# Changing a nanobody against a COQ10 START domain protein

A methionine, long and flexible, sits among the hydrophobic side chains of a helix in the target, a coenzyme Q-binding protein COQ10 START domain-containing protein from Pseudonocardiaceae. Nearby strands and charged loops complete the site. All structures and shifts in binding described here were computed, and none was checked by experiment.

Target sequence: MRSTQLWAVVPWVAPDVAFGRLVDATVFPALSEEIRSIDEARPPAPGVPRHTEWAVAFRRGVLRWTQWENIDHVRRAAVFGQVDGDFAEFGGAWRVQPEDEGCRVVFEVTYDFGIESLASAMDPIAERLLLRVAGDILRGVFGPETELRVDRDHHTTIAEVG

Starting nanobody: QVQLVESGGGLVQAGGSLRLSCAASGITISNYFMGWYRQAPGKERELVAGIFERIGFDYYADSVKGRFTISRDNAKNTVYLQMNSLKPEDTAVYYCAAIHSGNKGLDYWGQGTQVTVSS

Predicted starting complex, target first:
């Protein structure tokens, strides 16, 4: 199991505006060529989270999974996890935190393919892909000059954030 | 009933070659990570080479890169390991394994085939 995060400081965008740009994942395929498709499988309903179906290019093939999504407008977090698909474990969040005259936007992800003997070879490749996709989204949403930072703490799950 | 049957092991001089085969029944190999593992006496089992067709990923351990080649024939539901330039340290029991990503089923293992490389 690996965890990683990518973040950007967006000094000219209010936190609610920034978060509003991140809550609909079905717009992300236009922002990253690695994303082959994202389709709504189940709309949100009381007690039932939205499901989206993802197909993302990986090496010479495609990673596929169905993802539940919960949008917390109070905390400005779009939390997600795998319902079913190519991962053994997969989940994370988009989070937006006020910072100075703008905000900090954080992408967090935890994943595991469930093949321990292959993890050291395959997980770094998957990490690079997931960070590239998240970076493409951030630059597509906030502009091509958006400065990105990476946290490479590989042994933590999603940390508690205050 | 799932069965993986390895063949092609034997005794060979250093510098020689062997080709291992793994015939699968009860599964479709393209749906699994198909790996060759080896275990020498007193050592832990290690992944030597593997194919993960669905995501287009091939793996080789550093100790065998350039010498071993994994391949498959989906029509025969069979995976191969071509082992060239064999060294005494390649001596081990070689196992074929089928591992499903996403925890969708059981991992399957063959009985193993002995490879012995004499100096």
């Amino acid at each position: 199991m690996r965890s990683t995060q990518l973040w950007a400081v967006v000094p000219w965008v209010a936190p609610d505006v920034a978060f509003g740009r991140l809550v609909d994942a079905t717009v992300f395929p236009a922002l990253s060529e690695e994303i082959r498709s994202i389709d709504e499988a189940r709309p949100p309903a009381p007690g039932v989270p939205r499901h989206t179906e993802w197909a993302v290019a990986f090496r010479r093939g495609v990673l596929r999974w169905t993802q539940w999504e919960n949008i917390d407008h109070v905390r400005r977090a779009a939390v997600f996890g795998q319902v079913d698909g190519d991962f053994a474990e997969f989940g994370g969040a988009w989070r937006v935190q006020p910072e100075d005259e703008g905000c900090r936007v954080v992408f967090e992800v935890t994943y595991d393919f469930g093949i321990e003997s292959l993890a050291s070879a395959m997980d770094p490749i998957a990490e690079r892909l997931l960070l590239r996709v998240a970076g493409d989204i951030l630059r597509g949403v906030f502009g091509p000059e958006t400065e990105l930072r990476v946290d490479r703490d590989h042994h933590t799950t999603i940390a508690e954030v205050g | 009933q799932v069965q993986l049957v390895e063949s092609g092991g034997g005794l060979v001089q250093a510098g020689g070659s062997l080709r291992l085969s793994c015939a699968a029944s009860g599964i479709t190999i393209s749906n699994y990570f198909m790996g060759w593992y080896r275990q020498a006496p007193g050592k832990e089992r290690e992944l030597v080479a593997g194919i993960f067709e669905r995501i287009g990923f091939d793996y080789y351990a550093d100790s065998v890169k350039g010498r071993f080649t994994i391949s498959r024939d989906n029509a025969k539901n069979t995976v191969y390991l071509q082992m060239n330039s064999l060294k005494p340290e390649d001596t081990a029991v070689y196992y074929c394994a089928a591992i499903h990503s996403g925890n969708k089923g059981l991992d399957y293992w063959g009985q193993g085939t002995q490879v012995t490389v004499s100096s």

Numbering is sequential along each chain, not by an antibody scheme. At the start, the binder's CDR1 and framework met the target around Ile115, Ser117 and Leu118, CDR2 spanned the Met122 helix and the segment from Phe58 to Leu63, and CDR3 reached Asp84 and Asp86. Each mutant was made from the working design, the best binder so far.

## Phe33 to Leu

With Phe33 changed to Leu, the binder was predicted to grip the target far worse. This CDR1 ring had rested against target Ile115 and Leu118, and the mutant could not be placed reliably. Leucine is hydrophobic too, but may have lacked the ring's broad face. Phe33 stayed.

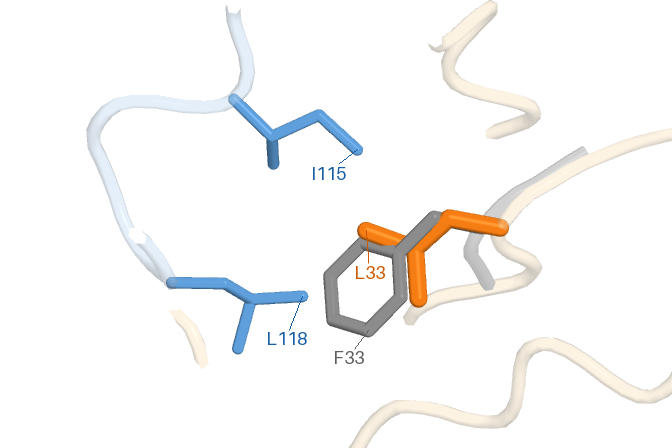
Phe33 to Leu beside target Ile115 and Leu118, with the old side chain gray, the new one orange and target residues blue. In every panel, a dashed line is a polar contact in that particular model; the discussion ignores those that don't recur across predictions.

## Ser101 to Val

For the Ser101 to Val mutant, predicted binding improved. In CDR3, a hydrogen bond to the backbone of target Asp86 gave way to packing against that residue. Binder Asn103 gained hydrogen bonds to the target backbone at Val83 and Phe87, as did Ile55 at Arg60, while binder Phe57 lost target Ala121 and Lys104 lost its salt bridge to Asp84. Branched valine may have resettled the loop. Val101 was carried forward.

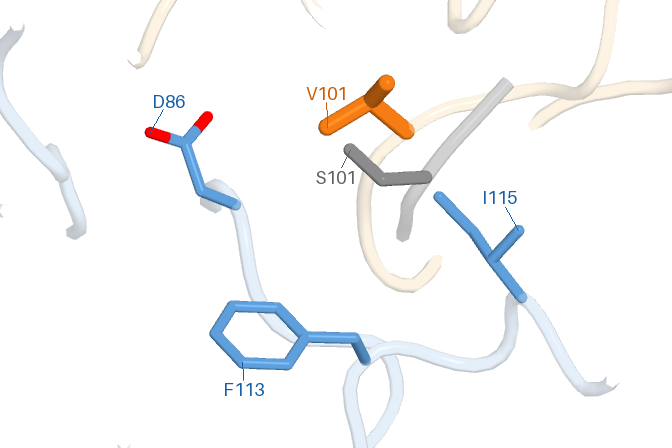
Ser101 to Val, with target Asp86, Phe113 and Ile115.

## Phe33 to Trp

Changing Phe33 to Trp brought a large predicted impairment. No dependable arrangement replaced the packing against target Ile115 and Leu118, so the double ring was perhaps too bulky for this spot. The working design kept Phe33.

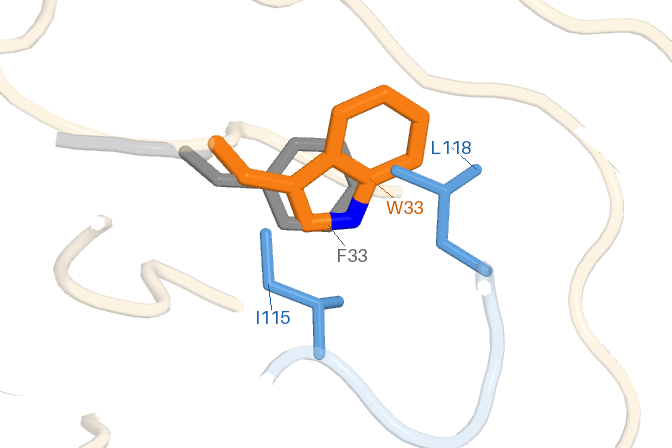
Phe33 to Trp, with target Ile115 and Leu118.

## Tyr59 to Met and Gly102 to Gln

With Tyr59 changed to Met and Gly102 to Gln, the modelled grip was far worse. Tyr59 in CDR2 had covered target Leu118 and Ala121, while Gly102 in CDR3 only grazed the target's Asp86 loop. The mutant's position was uncertain, and either losing the ring or crowding the loop could have been responsible. Both changes were dropped.

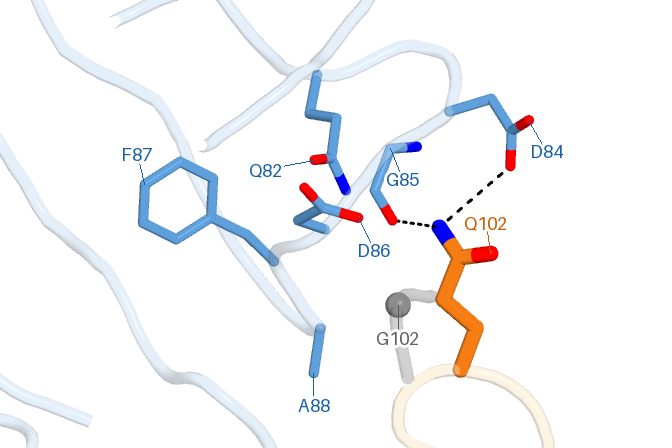
Gly102 to Gln, with target Gln82 and Asp84 through Ala88.

## Phe57 to Tyr and Gly102 to His

For the mutant combining Phe57 to Tyr with Gly102 to His, computed binding deteriorated sharply. Phe57 in CDR2 had lain against target Arg59, Leu118 and Met122, a largely nonpolar setting where a hydroxyl may be costly to bury. Histidine added bulk where glycine had skimmed the target's Asp86 loop. No trustworthy complex emerged, and neither change was kept.

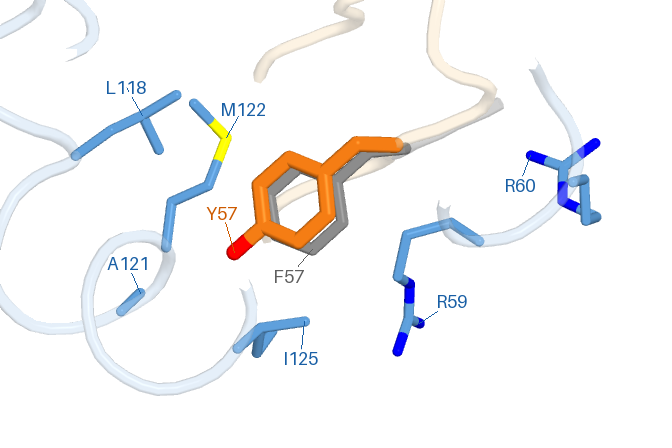
Phe57 to Tyr, with target Arg59, Leu118, Met122 and their neighbours.

## Ile55 to Val and Phe57 to Tyr

Ile55 to Val with Phe57 to Tyr gave a large predicted impairment. Ile55 in CDR2 had touched target Phe58, Arg59 and Leu63, its backbone bonding to Arg60 and Gly61. Shortening it may have loosened that fit, but tyrosine again brought a hydroxyl to the position facing target Leu118 and Met122. The mutant had no reliable placement and was set aside.

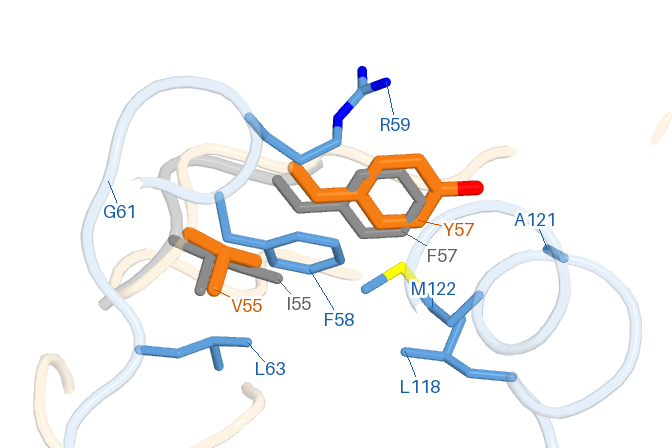
Ile55 to Val and Phe57 to Tyr, with target Phe58, Leu63, Leu118 and Met122.

## Phe52 to Ile and Asn103 to Ala

With Phe52 changed to Ile and Asn103 to Ala, the binder was predicted to grip better. Ile52 in CDR2 kept contact with target Met122 but gave up Ile115. Ala103 in CDR3 lost the hydrogen bonds to target Val83 and Phe87, and only brushed Ala88, Phe113 and Gly114.

Elsewhere, binder Gly102 gained a backbone bond to target Asp86, Lys104 regained target Asp84, and Phe57 regained target Ala121, though Ile55 lost its bond to target Arg60. The gains may have outweighed the losses, but neither change could be credited alone. Both entered the working design.

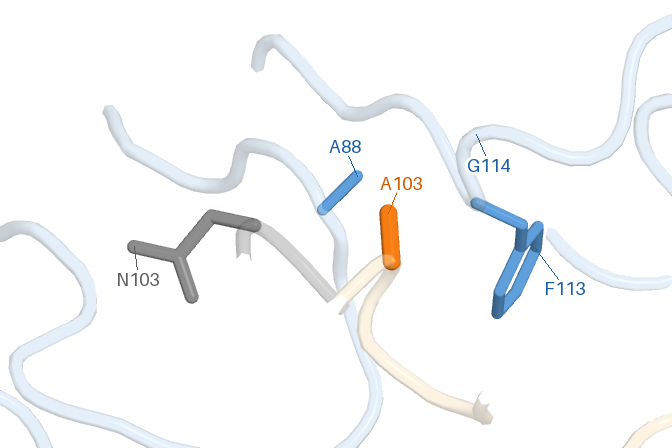
Asn103 to Ala near target Ala88, Phe113 and Gly114, with the old binder laid onto the new pose.

## Val101 to Leu

For the Val101 to Leu mutant, expected binding stayed about the same. Leucine leaned on target Asp86 as valine had, and its extra carbon found no new partner. Val101 remained.

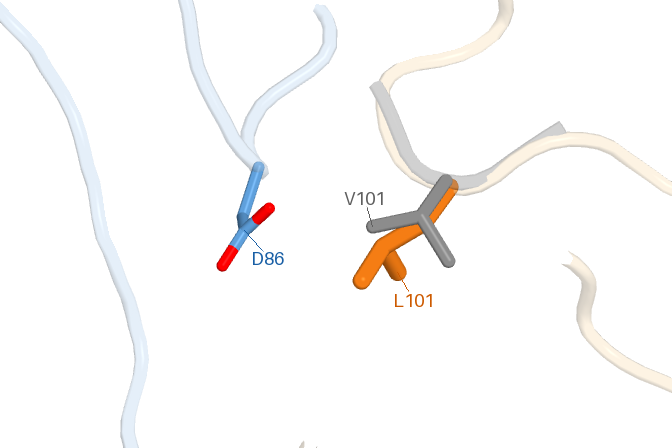
Val101 to Leu, with target Asp86.

## Ile99 to Val

Ile99 to Val was a predicted impairment. Isoleucine in CDR3 had pressed against target Ile115, which valine, one carbon shorter, scarcely reached. A new hydrogen bond from the backbone of binder Gly56 to target Arg60 apparently did not make up for the looser hydrophobic fit. Ile99 stayed.

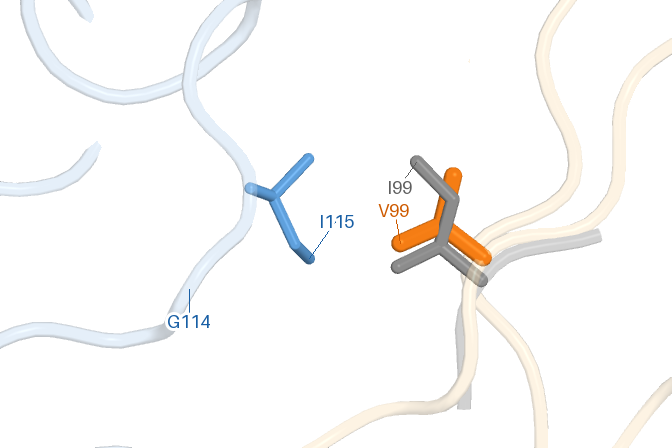
Ile99 to Val, with target Gly114 and Ile115.

## Arg54 to Asp and Asp58 to Asn

With Arg54 changed to Asp and Asp58 to Asn, the computed grip was far worse. These CDR2 residues had formed salt bridges with target Asp86 and Arg60, respectively. Reversing one charge and erasing the other plausibly spoiled that match, and no credible complex was found. The original charges were retained.

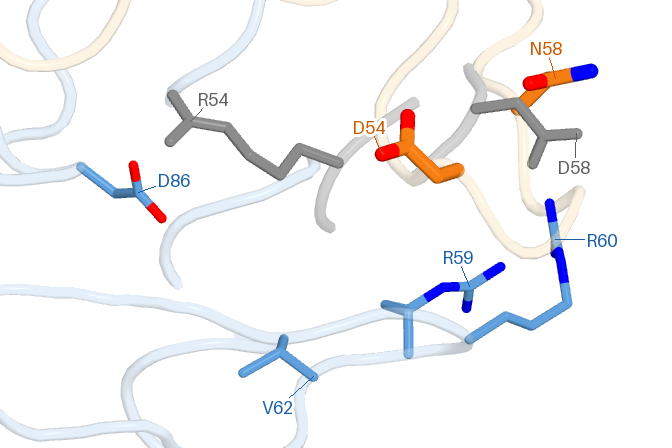
Arg54 to Asp and Asp58 to Asn near target Arg60 and Asp86, with the mutant laid onto the earlier design's pose.

## Phe33 to Tyr and Gly102 to Val

For Phe33 to Tyr together with Gly102 to Val, predicted binding deteriorated greatly. Phe33 had covered target Ile115 and Leu118, and Gly102 had bonded backbone to backbone with target Asp86. Valine restricts the backbone and may have hindered that approach, but the mutant's placement was unresolved and the two effects could not be separated. Neither change was adopted.

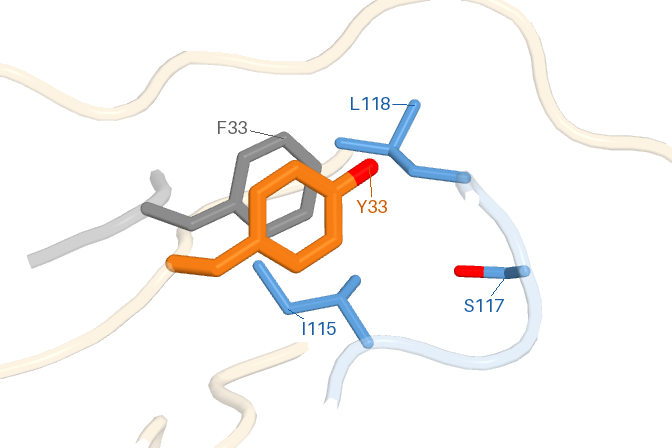
Phe33 to Tyr, with target Ile115, Ser117 and Leu118.

## Phe33 to Leu and Val101 to Lys

Phe33 to Leu with Val101 to Lys produced a large modelled impairment. Leu33 still met target Ile115 and Leu118, and Lys101 formed a salt bridge with target Asp86. However, binder Ile55, Gly102 and Lys104 lost their respective links to target Met122, Asp86 and Asp84. An attractive new charge pair can thus accompany a poorer interface overall. The working design stood.

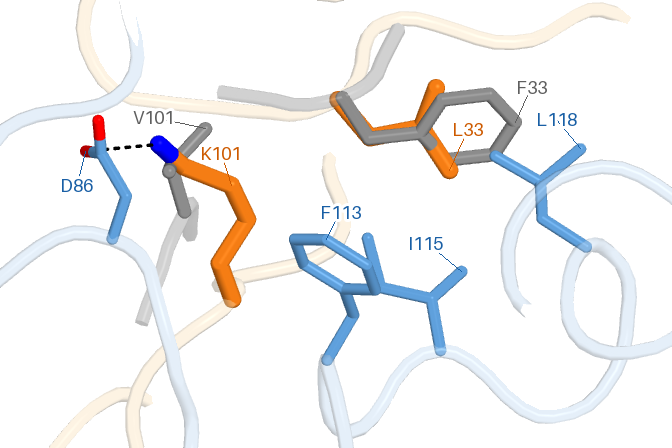
Phe33 to Leu and Val101 to Lys, with target Asp86, Phe113, Ile115 and Leu118.

## Gly56 to Pro and Lys104 to Arg

With Gly56 changed to Pro and Lys104 to Arg, the binder was expected to grip worse. Proline in CDR2 settled against target Arg60, which glycine had only skimmed, and arginine in CDR3 preserved the salt bridge to target Asp84. Binder Phe57 also reached target Ile125. These contacts did not explain the decline. Both changes were discarded.

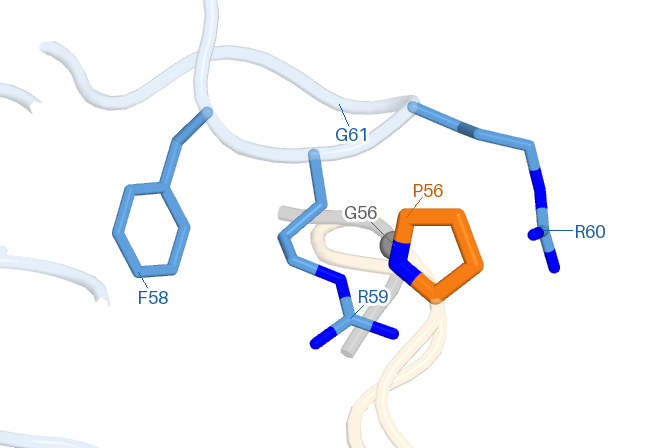
Gly56 to Pro, with target Phe58 through Gly61.

## Ile55 to Thr and Ala103 to Gly

For Ile55 to Thr with Ala103 to Gly, computed binding deteriorated. Thr55 held target Phe58 and added a backbone bond to Arg60, but lost Leu63 and Met122. Gly103 gave up a faint contact with target Gly114. Small, polar threonine probably suited the hydrophobic patch less well, although a looser CDR3 could also have contributed. Neither was kept.

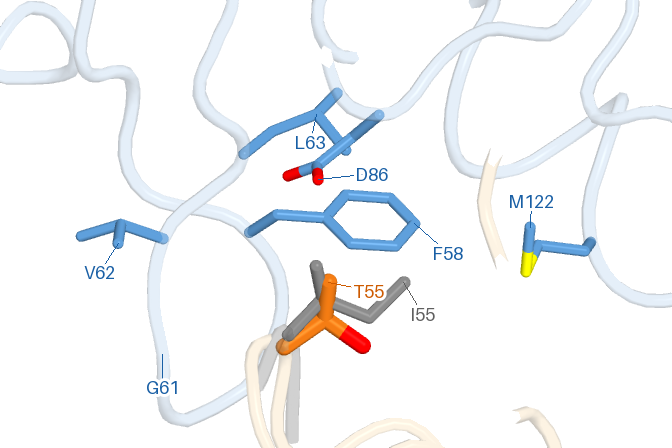
Ile55 to Thr, with target Phe58, Leu63, Met122 and nearby residues.

## Gly56 to Tyr and Asp58 to Glu

Gly56 to Tyr with Asp58 to Glu amounted to a predicted impairment. Tyr56 lay against target Arg60 and Gly61, but Glu58 lost the salt bridge to Arg60 despite keeping the charge, suggesting that geometry mattered too. Binder Ile55, Phe57 and Gly102 also lost their respective links to target Met122, Ala121 and Asp86. The working design was unchanged.

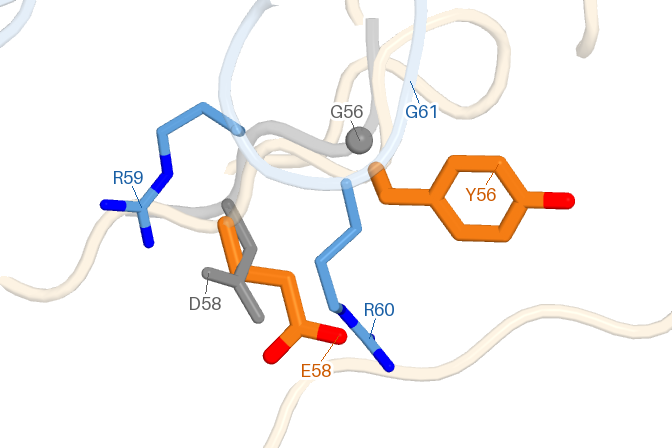
Gly56 to Tyr and Asp58 to Glu, with target Arg59, Arg60 and Gly61.

## Phe57 to Leu and Tyr59 to Leu

With Phe57 and Tyr59 both changed to Leu, the predicted grip was far worse. Together the rings had covered target Arg59 and the helix residues Leu118, Ala121 and Met122. Leucines may have offered too little surface, and the mutant found no convincing fit. Both rings stayed.

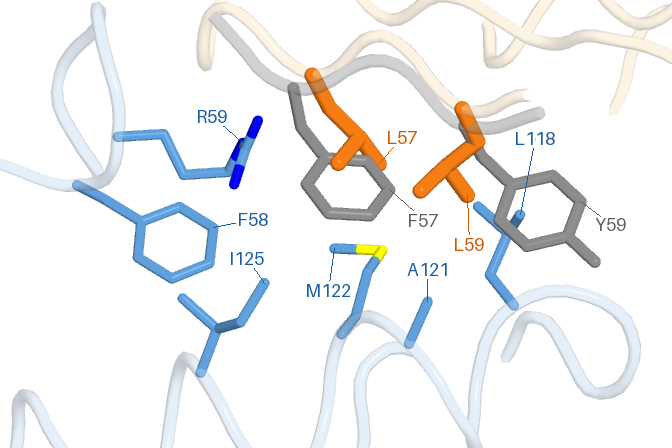
Phe57 to Leu and Tyr59 to Leu, with target Arg59, Leu118, Ala121 and Met122.

## Phe33 to Tyr and Ile55 to Leu

For Phe33 to Tyr with Ile55 to Leu, predicted binding improved greatly. Tyr33 kept a ring against target Ile115 and Leu118, while Leu55 retained target Phe58, Leu63 and the backbone bond to Gly61 but released Met122. The backbone of binder Gly56 gained a hydrogen bond to target Arg60, and Phe57 exchanged target Ala121 for Ile125.

CDR2 may have seated more comfortably, though these modest shifts did not fully explain so large a gain. Both changes were carried forward. The result also cast suspicion on Val102 in the earlier Tyr33 mutant.

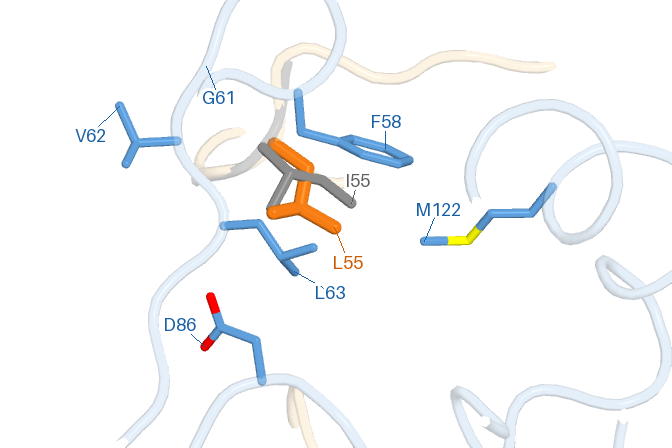
Ile55 to Leu, with target Phe58, Gly61, Leu63 and Met122.

## Tyr33 to Phe and Tyr59 to Gln

Tyr33 to Phe with Tyr59 to Gln gave a large computed impairment. Phe33 still touched target Ile115 and Leu118, and Gln59 still touched target Leu118 and Ala121. However, binder Leu47 lost target Leu118, and Phe57 lost target Ile125. Flexible, polar glutamine may have supported the packing along the helix less well, but the missing hydroxyl at position 33 could also have mattered. Both tyrosines stayed.

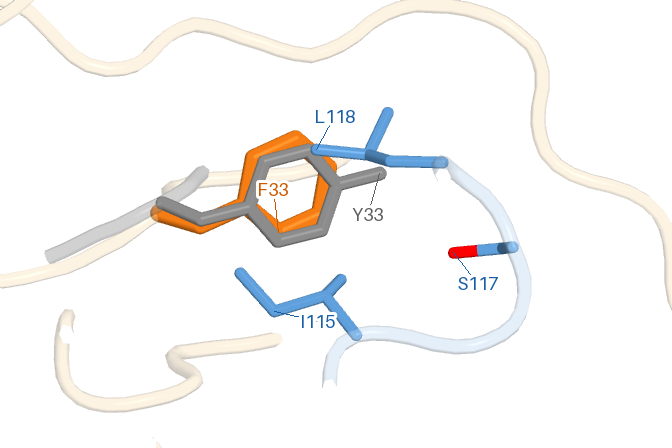
Tyr33 to Phe, with target Ile115, Ser117 and Leu118.

## The final design

The best design overall carried Phe33 to Tyr, Phe52 to Ile, Ile55 to Leu, Ser101 to Val and Asn103 to Ala. It was predicted to bind far better than the starting nanobody, and its interface was modelled with confidence.

Final sequence: QVQLVESGGGLVQAGGSLRLSCAASGITISNYYMGWYRQAPGKERELVAGIIERLGFDYYADSVKGRFTISRDNAKNTVYLQMNSLKPEDTAVYYCAAIHVGAKGLDYWGQGTQVTVSS

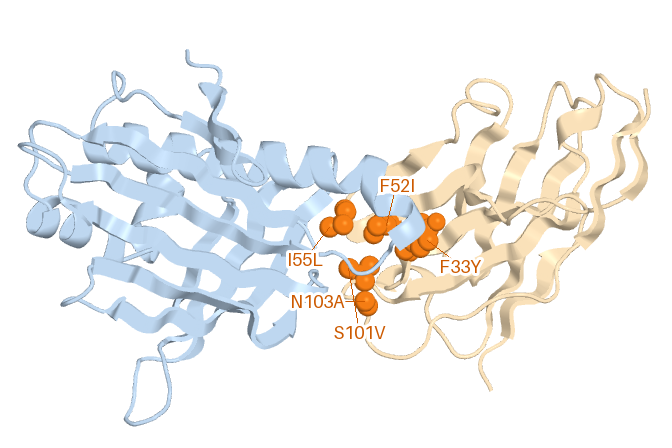
The whole final complex, with the target pale blue, the binder pale orange and side chains that differ from the start as orange spheres.

## What this target wants from a binder

The predictions favored broad hydrophobic cover over target Ile115 and the adjoining helix. The binder supplied it with rings at Tyr33, Phe57 and Tyr59, aliphatic side chains at Ile52 and Ile99, and framework Tyr37 and Leu47 around target Ser117. Binder Leu55 extended that cover to target Phe58 and Leu63.

Around this core, the favored design matched charges, pairing binder Arg54, Asp58 and Lys104 with target Asp86, Arg60 and Asp84, respectively. It kept glycines at binder positions 56 and 102, whose backbones formed hydrogen bonds with the target. Valine and leucine served about equally at binder position 101.

Single changes to the binder argued against Leu or Trp at 33 and against shortening Ile99. Less certainly, because the changes came in pairs, the predictions disfavored replacing either glycine, altering Phe57 or Tyr59, putting Val or Thr at 55, and disturbing the CDR2 salt bridges.